Side-chain replacements in a minibinder against a cupin protein

The target was a cupin domain-containing protein from Alphaproteobacteria, possibly one domain of the full protein.

Target sequence: MTETVPPKAHPPAATLRGSSTGYAAIPGTRFEMRENGLLAASRGAYTARHFRVIEGGAVEQDMHWHDAEFQYVHVLKGEIEFELQDNEIKTLGAGDAIWLPRASLHRVTRVSADLEFLEIFSPAEVATVPARE

Starting minibinder: MEDYSDEELKEVLKELYDILSTKSYREQYEAIEELIKKVEGSESLKLFLKFFKHSVNRKAMKKLLKKYPKDEEAAKKFIEVIKKHPDAFKYFSV

Predicted starting complex, target first:
């Protein structure tokens, strides 16, 4: 006897469809984004955003971290360059991913013009905290 | 019909510019939270202010600070983008 009553109020499984439309430009950045429907399907528990780049090149960001249990970035096309703690530089190409736990300092420093990536947070509500004041 | 008036937007932009120009990061966070309370009747202005409250990209925010007080239509356009993409901007941090 290994199975018990399933949890009540469990969100049903959902298919989340891709789209080439519905992206919103993020002012002050090189990115546009589309939330893929996970936020609604999970009733606010998780979120996944598909990012595209408006124009490739150097990116200006402060070093920061996210107050989240889980942050995962998966590169679908092109390249993205991160600066991590202690000035470590990592470049990710298609198929590569990075896991960024709480308190892991990072910033994006460069993107290719064809970059597309998926970013997942759990929980969906996160704060971004700068490295210093 | 928008859930904010032009006068409310102008005051928010003025206060936000002053906050981001004169306060430390920690003080900015607290000051923007108080400003959000003043606009509790406008979901549009609350979402707009949350974008700035959670931002730590000071270079990008300085560019927006220079633009929005002088170009309210750009600020209104961004508010409309947020309204059209509520799940993308809900809980978003920069």
């Amino acid at each position: 006897m290994t199975e018990t009553v399933p949890p009540k109020a469990h969100p049903p499984a959902a298919t989340l469809r891709g789209s080439s439309t519905g992206y919103a430009a993020i002012p002050g950045t090189r990115f546009e984004m589309r939330e893929n429907g996970l936020l609604a399907a999970s009733r606010g528990a998780y979120t996944a955003r598909h990012f595209r780049v408006i124009e490739g090149g150097a990116v200006e960001q402060d070093m920061h971290w996210h107050d989240a249990e889980f942050q995962y970035v998966h590169v679908l096309k092109g390249e993205i360059e991160f600066e991590l703690q202690d000035n470590e530089i990592k470049t990710l190409g298609a198929g590569d991913a990075i896991w960024l736990p709480r308190a892991s300092l990072h910033r994006v420093t460069r993107v290719s013009a064809d970059l597309e990536f998926l970013e997942i947070f759990s929980p969906a509500e996160v704060a971004t905290v700068p490295a210093r004041e | 019909m928008e859930d904010y008036s032009d006068e409310e937007l102008k005051e928010v932009l003025k206060e936000l510019y002053d906050i981001l120009s004169t306060k430390s990061y920690r003080e900015q966070y607290e000051a923007i939270e108080e400003l959000i309370k003043k606009v509790e009747g406008s979901e549009s202005l609350k979402l707009f202010l949350k974008f700035f409250k959670h931002s730590v990209n000071r270079k990008a925010m300085k560019k927006l600070l220079k633009k929005y007080p002088k170009d309210e239509e750009a600020a209104k356009k961004f508010i409309e983008v947020i309204k059209k993409h509520p799940d993308a901007f809900k809980y978003f941090s920069v």

Every structure and binding outcome described here was predicted by computation rather than measured.

The first design made the replacements Tyr25→Pro + Val81→His in the binder. Tyr25, in helix 2, had rested against the target's Pro130 and Glu133, while Val81, in helix 5, only grazed its Ala24. The pair was predicted to boost binding, and this design became the incumbent, the one to build on and beat. Pro25 kept the Pro130 contact, and His81 lay against the target's Pro27 and hydrogen-bonded to its Ala25 backbone. Histidine's longer, polar side chain plausibly bridged a gap that valine could not, though either replacement could have been responsible.

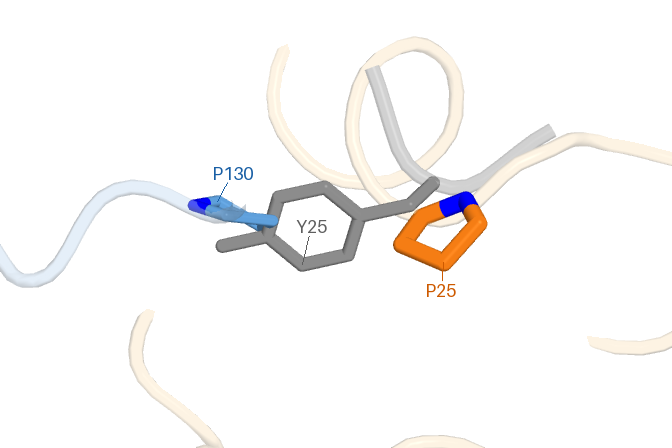
Tyr25→Pro beside the target's Pro130, with the old binder laid onto the new pose, the old side chain gray, the new one orange and target residues blue. Only one of the repeated predictions is pictured each time, with dashes for its possible hydrogen bonds; the text goes by what most predictions agree on, which may be fewer bonds.

Next came Val56→Asn + Asn57→Arg + Arg58→Tyr + Asp87→Thr. The first three, leading into helix 4, had held the target's Glu60–Asp62 stretch through hydrogen bonds to or from backbone atoms, and Asp87, in the C-terminal loop, touched its Leu39. The design came out far behind in the prediction and was dropped. No reliable pose emerged, perhaps because changing three consecutive residues upset that backbone pairing.

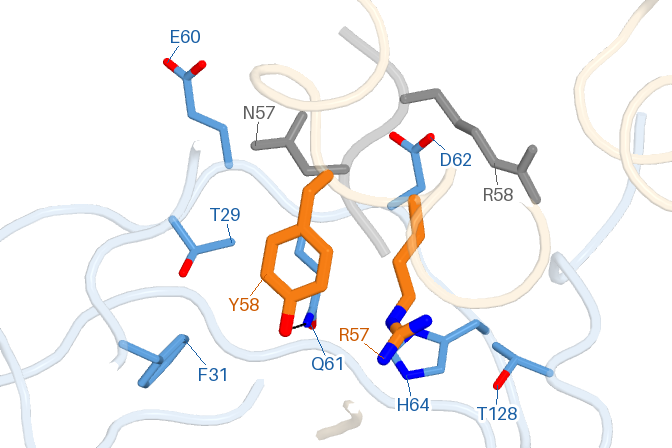
Asn57→Arg and Arg58→Tyr near the target's Glu60, Gln61 and Asp62.

Phe51→Ile + His54→Phe + Asn57→Leu + Phe92→Tyr altered helix 3 and two loops. Both phenylalanines had contacted the target's Ile26, while His54 and Asn57 hydrogen-bonded to its backbone at Thr128 and Glu60. Affinity was expected to fall sharply, so the incumbent stayed. The complex could not be modelled with confidence. Neither phenylalanine nor leucine can make those side-chain hydrogen bonds, which was one possible cost.

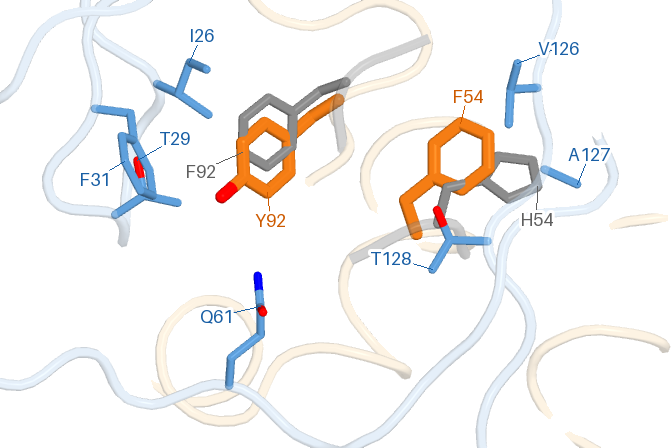
Phe92→Tyr and His54→Phe with the target's Ile26, Ala127 and Thr128.

In Pro25→Tyr + Ala88→Met + Ser93→Gln, the outgoing proline had touched the target's Pro130, the alanine had brushed Met33, and the serine had hydrogen-bonded to Glu119 beside Phe121. These replacements were predicted to diminish binding and were discarded. Tyr25 and Met88 both reached more of the target, but Gln93 shifted to His66 and Val126, and the binder's terminal Val94 lost its hold on His64 and Val108. The larger residue at 93 may have displaced the tail.

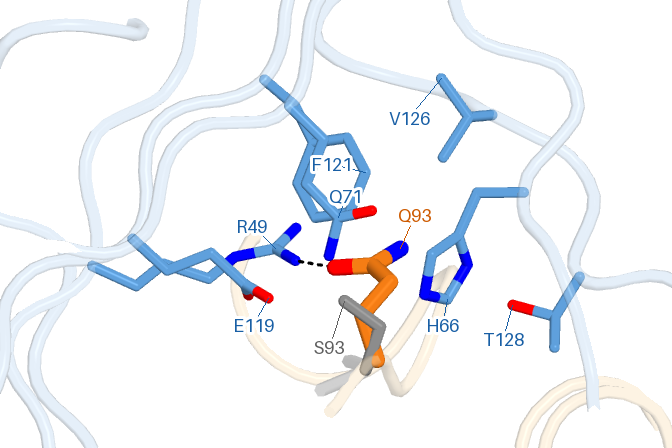
Ser93→Gln among the target's His66, Glu119, Phe121 and Val126.

Ala88→Leu replaced only the loop alanine that skimmed the target's Met33. Predicted binding was essentially unchanged, and alanine was retained. Leucine settled against Met33 and Glu35, so there was evidently room for it, but filling that room brought no clear benefit.

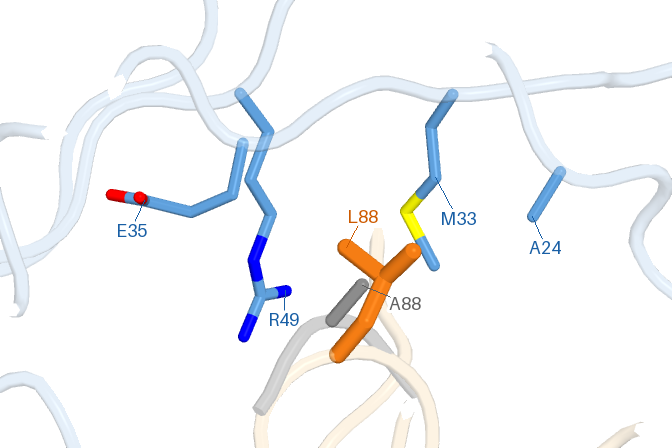
Ala88→Leu next to the target's Met33 and Glu35.

Val56→Pro + Asn57→Ser + Phe92→Asn followed. Val56 had lain against the target's Gln61 and His64 and paired backbones with Asp62, Asn57 had bonded to the Glu60 backbone, and Phe92 had touched the target's Ile26 and Phe51. This design came out ahead in the prediction and became the incumbent. Pro56 and Ser57 preserved those hydrogen bonds, Asn92 made a backbone hydrogen bond with Thr128, and Val94 added one with Glu119. Proline may have stiffened the loop in a useful shape, or the tail may have seated better without its aromatic ring.

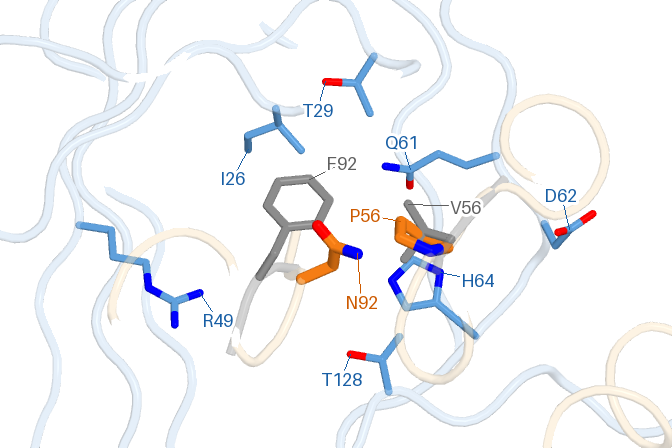
Val56→Pro and Phe92→Asn with the target's Ile26, Asp62, His64 and Thr128.

The next design carried Pro25→Lys + Ser57→Ala + Ser93→His. Pro25 had sat on the target's Pro130, Ser57 had bonded to the Glu60 backbone, and Ser93 to Arg49 and Glu119. The set was expected to reduce affinity and was not kept. Lys25 formed salt bridges with Asp62 and Glu133, but Ala57 had no hydroxyl to offer, and His93 lay against Met33 without serine's bonds. Losing those small polar anchors probably outweighed the new charge pairs.

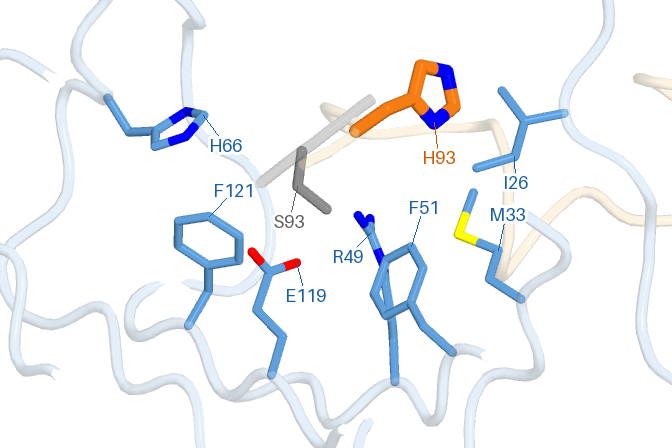
Ser93→His near the target's Met33, Arg49 and Glu119.

His54→Asn + Ala88→Leu changed the helix 3 histidine, which touched the target's Ala127 and bonded to Thr128, and the alanine against Met33. The prediction put it about level with the incumbent, which stood. Asn54 still bonded to the Thr128 backbone, suggesting that an amide could do the imidazole's job, and Leu88 spread across Met33, Arg34 and Glu35.

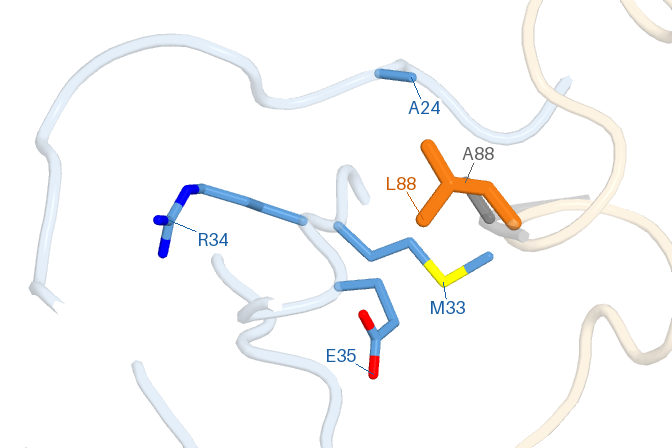
Ala88→Leu alongside the target's Met33, Arg34 and Glu35.

With Phe51→Trp + Asp87→Glu + Ala88→Ser, the residues replaced had contacted, in turn, the target's Ile26 and Pro27, its Glu35, Leu39 and Arg49, and its Met33. The combination was predicted to diminish binding greatly and was set aside. Trp51 and Ser88 kept the same partners, while Glu87 retained only Leu39, and the binder's Arg26 left Val129. The bulkier indole may have nudged the binder out of position, but the contacts did not explain so large a drop.

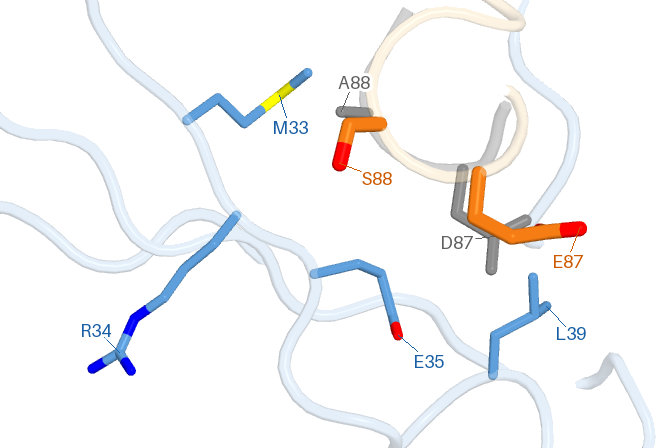
Asp87→Glu and Ala88→Ser facing the target's Met33, Glu35 and Leu39.

Pro56→Trp + Ser57→Arg changed the two loop residues that ran along the target's Glu60–Asp62 and met His64. The design finished far behind in the prediction and went no further. It had no trustworthy pose. A loop so close to the target's backbone probably lacked room for one or both of these large side chains.

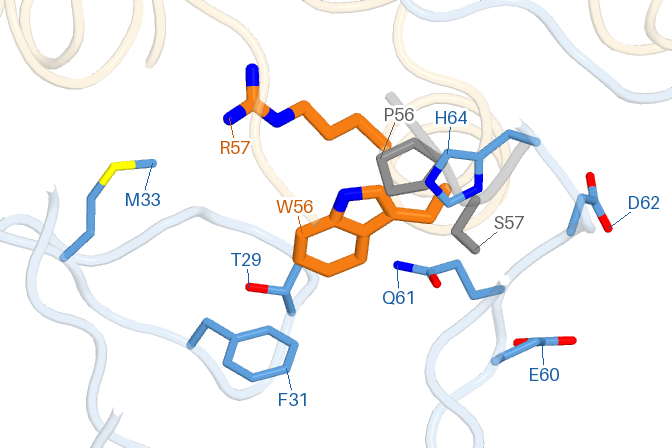
Pro56→Trp and Ser57→Arg by the target's Glu60, Gln61, Asp62 and His64.

Pro56→Phe + Arg58→Tyr + His85→Asn replaced two residues that bonded through their backbones to the target's Asp62, along with a loop histidine resting on Ala24. A steep loss of affinity was expected, and the incumbent remained. Again the binder could not be placed confidently. Crowding at 56 and loss of positive charge at 58 were both plausible causes.

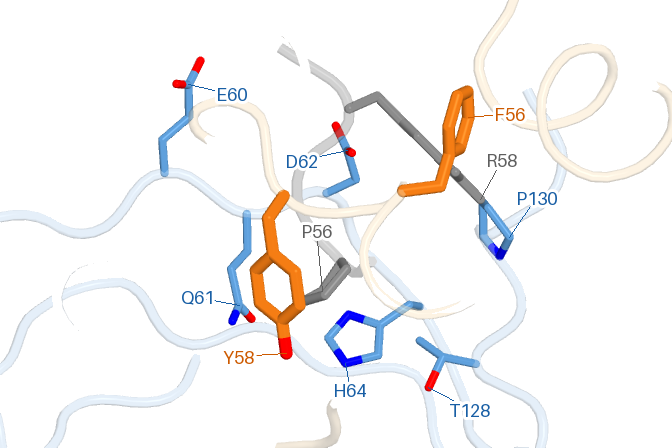
Pro56→Phe and Arg58→Tyr near the target's Asp62 and His64, with the variant laid onto the earlier design's pose.

His54→Asn + Asp87→Gly revisited the histidine bonded to the target's Thr128 and the aspartate lying against Leu39 and the like-charged Glu35. Predicted binding hardly moved, and neither replacement was adopted. Asn54 held on to Ala127 and Thr128, while Gly87 made a backbone hydrogen bond with Glu35. Any relief from repulsion may have been offset by lost packing.

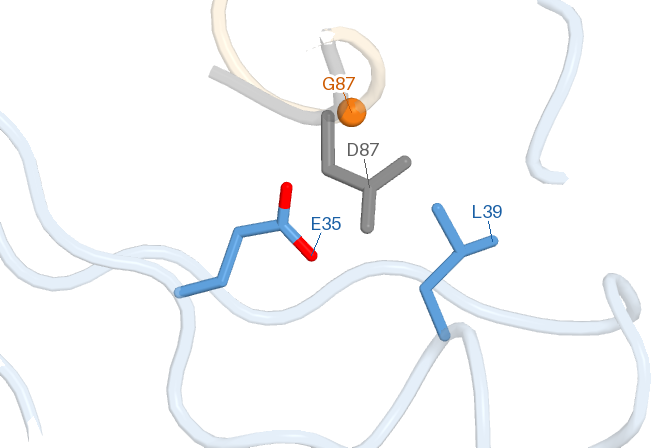
Asp87→Gly beside the target's Glu35 and Leu39.

Then came Arg58→Met + Lys90→Ser + Tyr91→Asp. Arg58 had lain against the target's Asp62, Lys90 had formed a salt bridge with Glu125, and Tyr91 had hydrogen-bonded to that same glutamate. The prediction placed this design far behind, and it was rejected. Met58 kept only its backbone bond, Ser90 made almost no contact, and Asp91 turned to His66 and Thr128. Removing two positive charges and adding a negative one probably suited these acidic surroundings poorly.

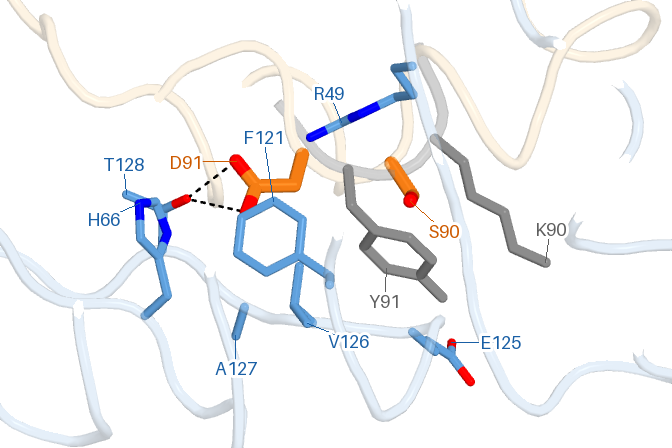
Tyr91→Asp and Lys90→Ser with the target's His66, Glu125, Val126 and Thr128.

Lys59→Leu + Asp87→Ser removed a helix 4 lysine salt-bridged to the target's Glu60 and the aspartate next to Glu35. Affinity was expected to stay about the same, so the incumbent was kept. Leu59 scarcely reached Glu60, while Ser87 hydrogen-bonded to Glu35. Either the loss and gain cancelled or neither interaction mattered much.

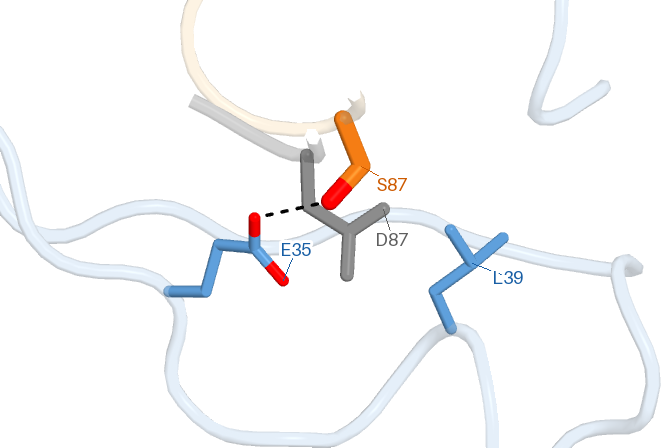
Asp87→Ser next to the target's Glu35 and Leu39.

Ala88→Leu was then tried alone on the current incumbent, where the alanine touched the target's Met33. It made no appreciable difference to predicted binding and was not taken up. Leucine extended to Arg34 and Glu35, but this extra surface contact apparently counted for little by itself.

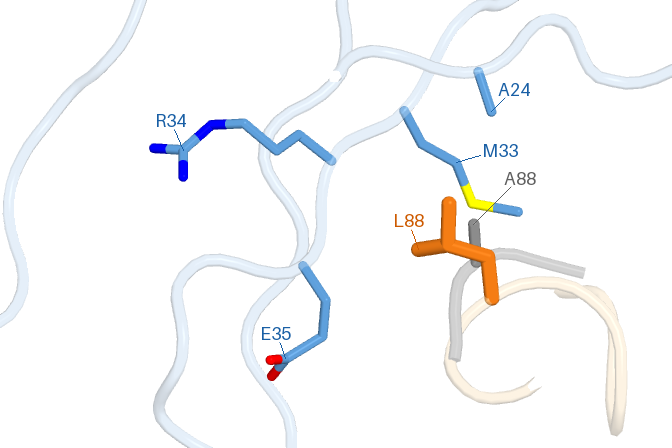
Ala88→Leu with the target's Ala24, Met33, Arg34 and Glu35.

Tyr29→Asp exchanged a helix 2 ring that lay across the target's Val129 and Pro130. The replacement was predicted to diminish binding, and tyrosine stayed. Asp29 barely reached Pro130, and the binder's nearby Arg26 also lost Val129. A short, charged side chain was presumably a poor cover for this nonpolar patch.

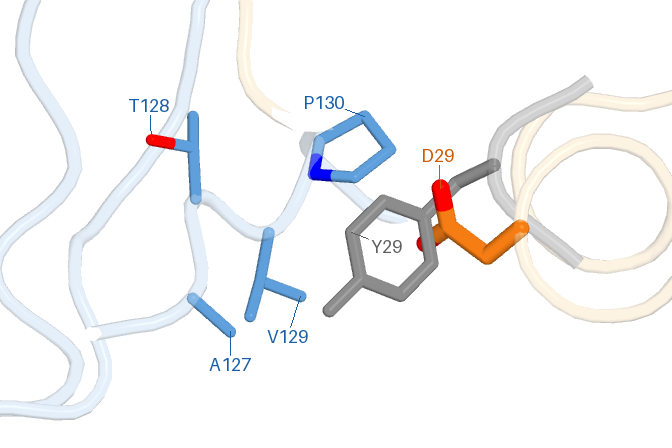
Tyr29→Asp opposite the target's Val129 and Pro130.

Arg58→Tyr + Leu64→Ile changed two helix 4 residues, which had rested on the target's Asp62 and Pro27 respectively. The design came out behind in the prediction and was dropped. Ile64 kept Pro27 and added Gly28, whereas Tyr58 retained the backbone bond to Asp62 but no longer packed there. Every design lacking Arg58 had lost ground, hinting that its long, positive side chain mattered, although it was never replaced alone.

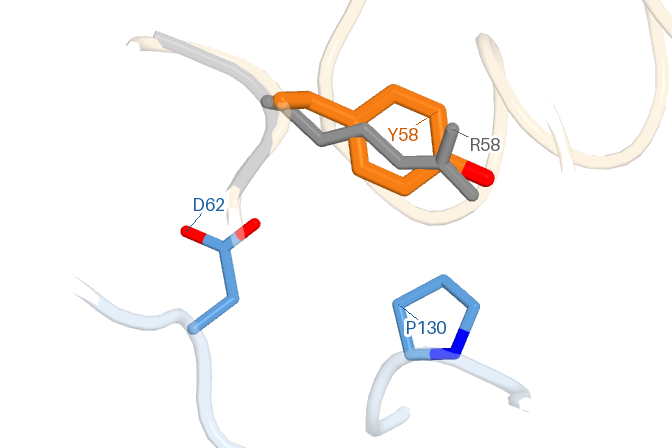
Arg58→Tyr near the target's Asp62 and Pro130.

Arg26→Tyr + Ala88→Leu + Tyr91→Asn + Ser93→Gly combined helix 2 and tail replacements. Arg26 had touched the target's Val129 close to the like-charged Arg132, and Ala88 had touched Met33. Tyr91 had bonded to Arg49 and Glu125, and Ser93 to Arg49 and Glu119. Together the replacements were expected to enhance affinity, and all four entered the new incumbent.

Tyr26 lay along Val129, Pro130 and Arg132, trading the repulsion for a hydrogen bond to Arg132. Leu88 reached Arg49, and Asn91 bonded to Arg49 and the Ala124 backbone while contacting Phe121 and Val126. Gly93 made only faint contacts, perhaps leaving the tail room to settle. Since Leu88 had been neutral alone, the gain probably required one or more of the other three.

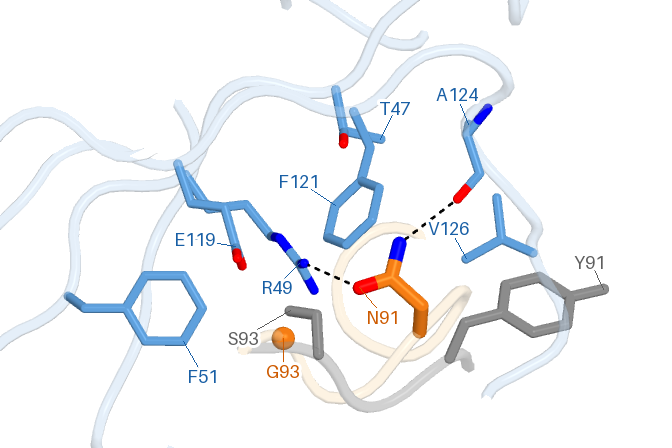
Tyr91→Asn and Ser93→Gly among the target's Arg49, Glu119, Phe121, Ala124 and Val126.

Phe78→Asp replaced a helix 5 ring resting on the target's Pro27. This was predicted to boost binding, and the design became the incumbent. Asp78 still touched Pro27, while the binder's Leu64 gained Gly28 and its Tyr26 lost Pro130. These small shifts did not explain the improvement.

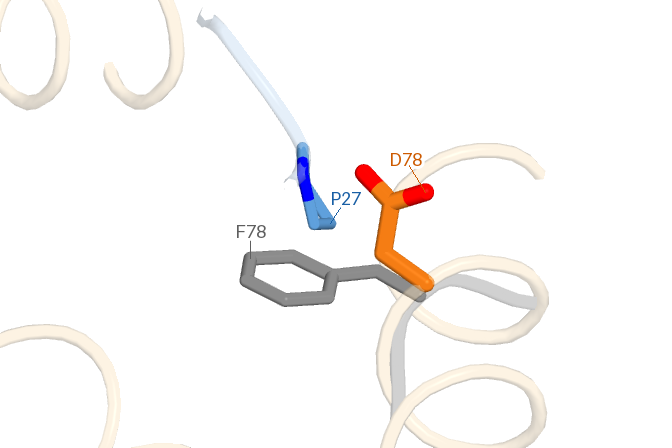
Phe78→Asp beside the target's Pro27.

That design was the best overall. It came out far ahead of the starting binder in the prediction, with a confidently modelled interface, and carried Tyr25→Pro + Arg26→Tyr + Val56→Pro + Asn57→Ser + Phe78→Asp + Val81→His + Ala88→Leu + Tyr91→Asn + Phe92→Asn + Ser93→Gly.

Final sequence: MEDYSDEELKEVLKELYDILSTKSPYEQYEAIEELIKKVEGSESLKLFLKFFKHSPSRKAMKKLLKKYPKDEEAAKKDIEHIKKHPDLFKNNGV

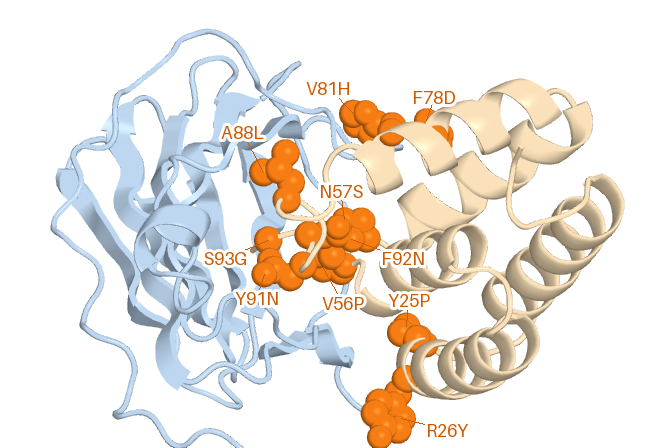
The whole final complex, with the target pale blue, the binder pale orange and side chains that differ from the start as orange spheres.

Along the target's Ala127–Arg132 stretch, the predictions favored Pro25 and aromatic cover from Tyr26 and Tyr29, with histidine or asparagine at binder position 54 to bond to Thr128. Against its Glu60–His64 stretch they favored a compact Pro56, a small polar residue at 57 and arginine at 58. Around its Ala24–Gly28 loop, they favored keeping the binder's Phe51 and Leu64, with histidine at 81 and aspartate at 78.

In the tail, the favored pattern was lysine at 90 near the target's Glu125, neutral amides at 91 and 92, and glycine or serine at 93, leaving Val94 to bond through its backbone to His64, His106 and Glu119. Position 88 accepted alanine or leucine, and 87 tolerated glycine or serine. The predictions argued against aspartate at 29 and, less certainly because these changes came in groups, against bulk at 56, 57 or 93 and stripping positive charge from 58 and 90.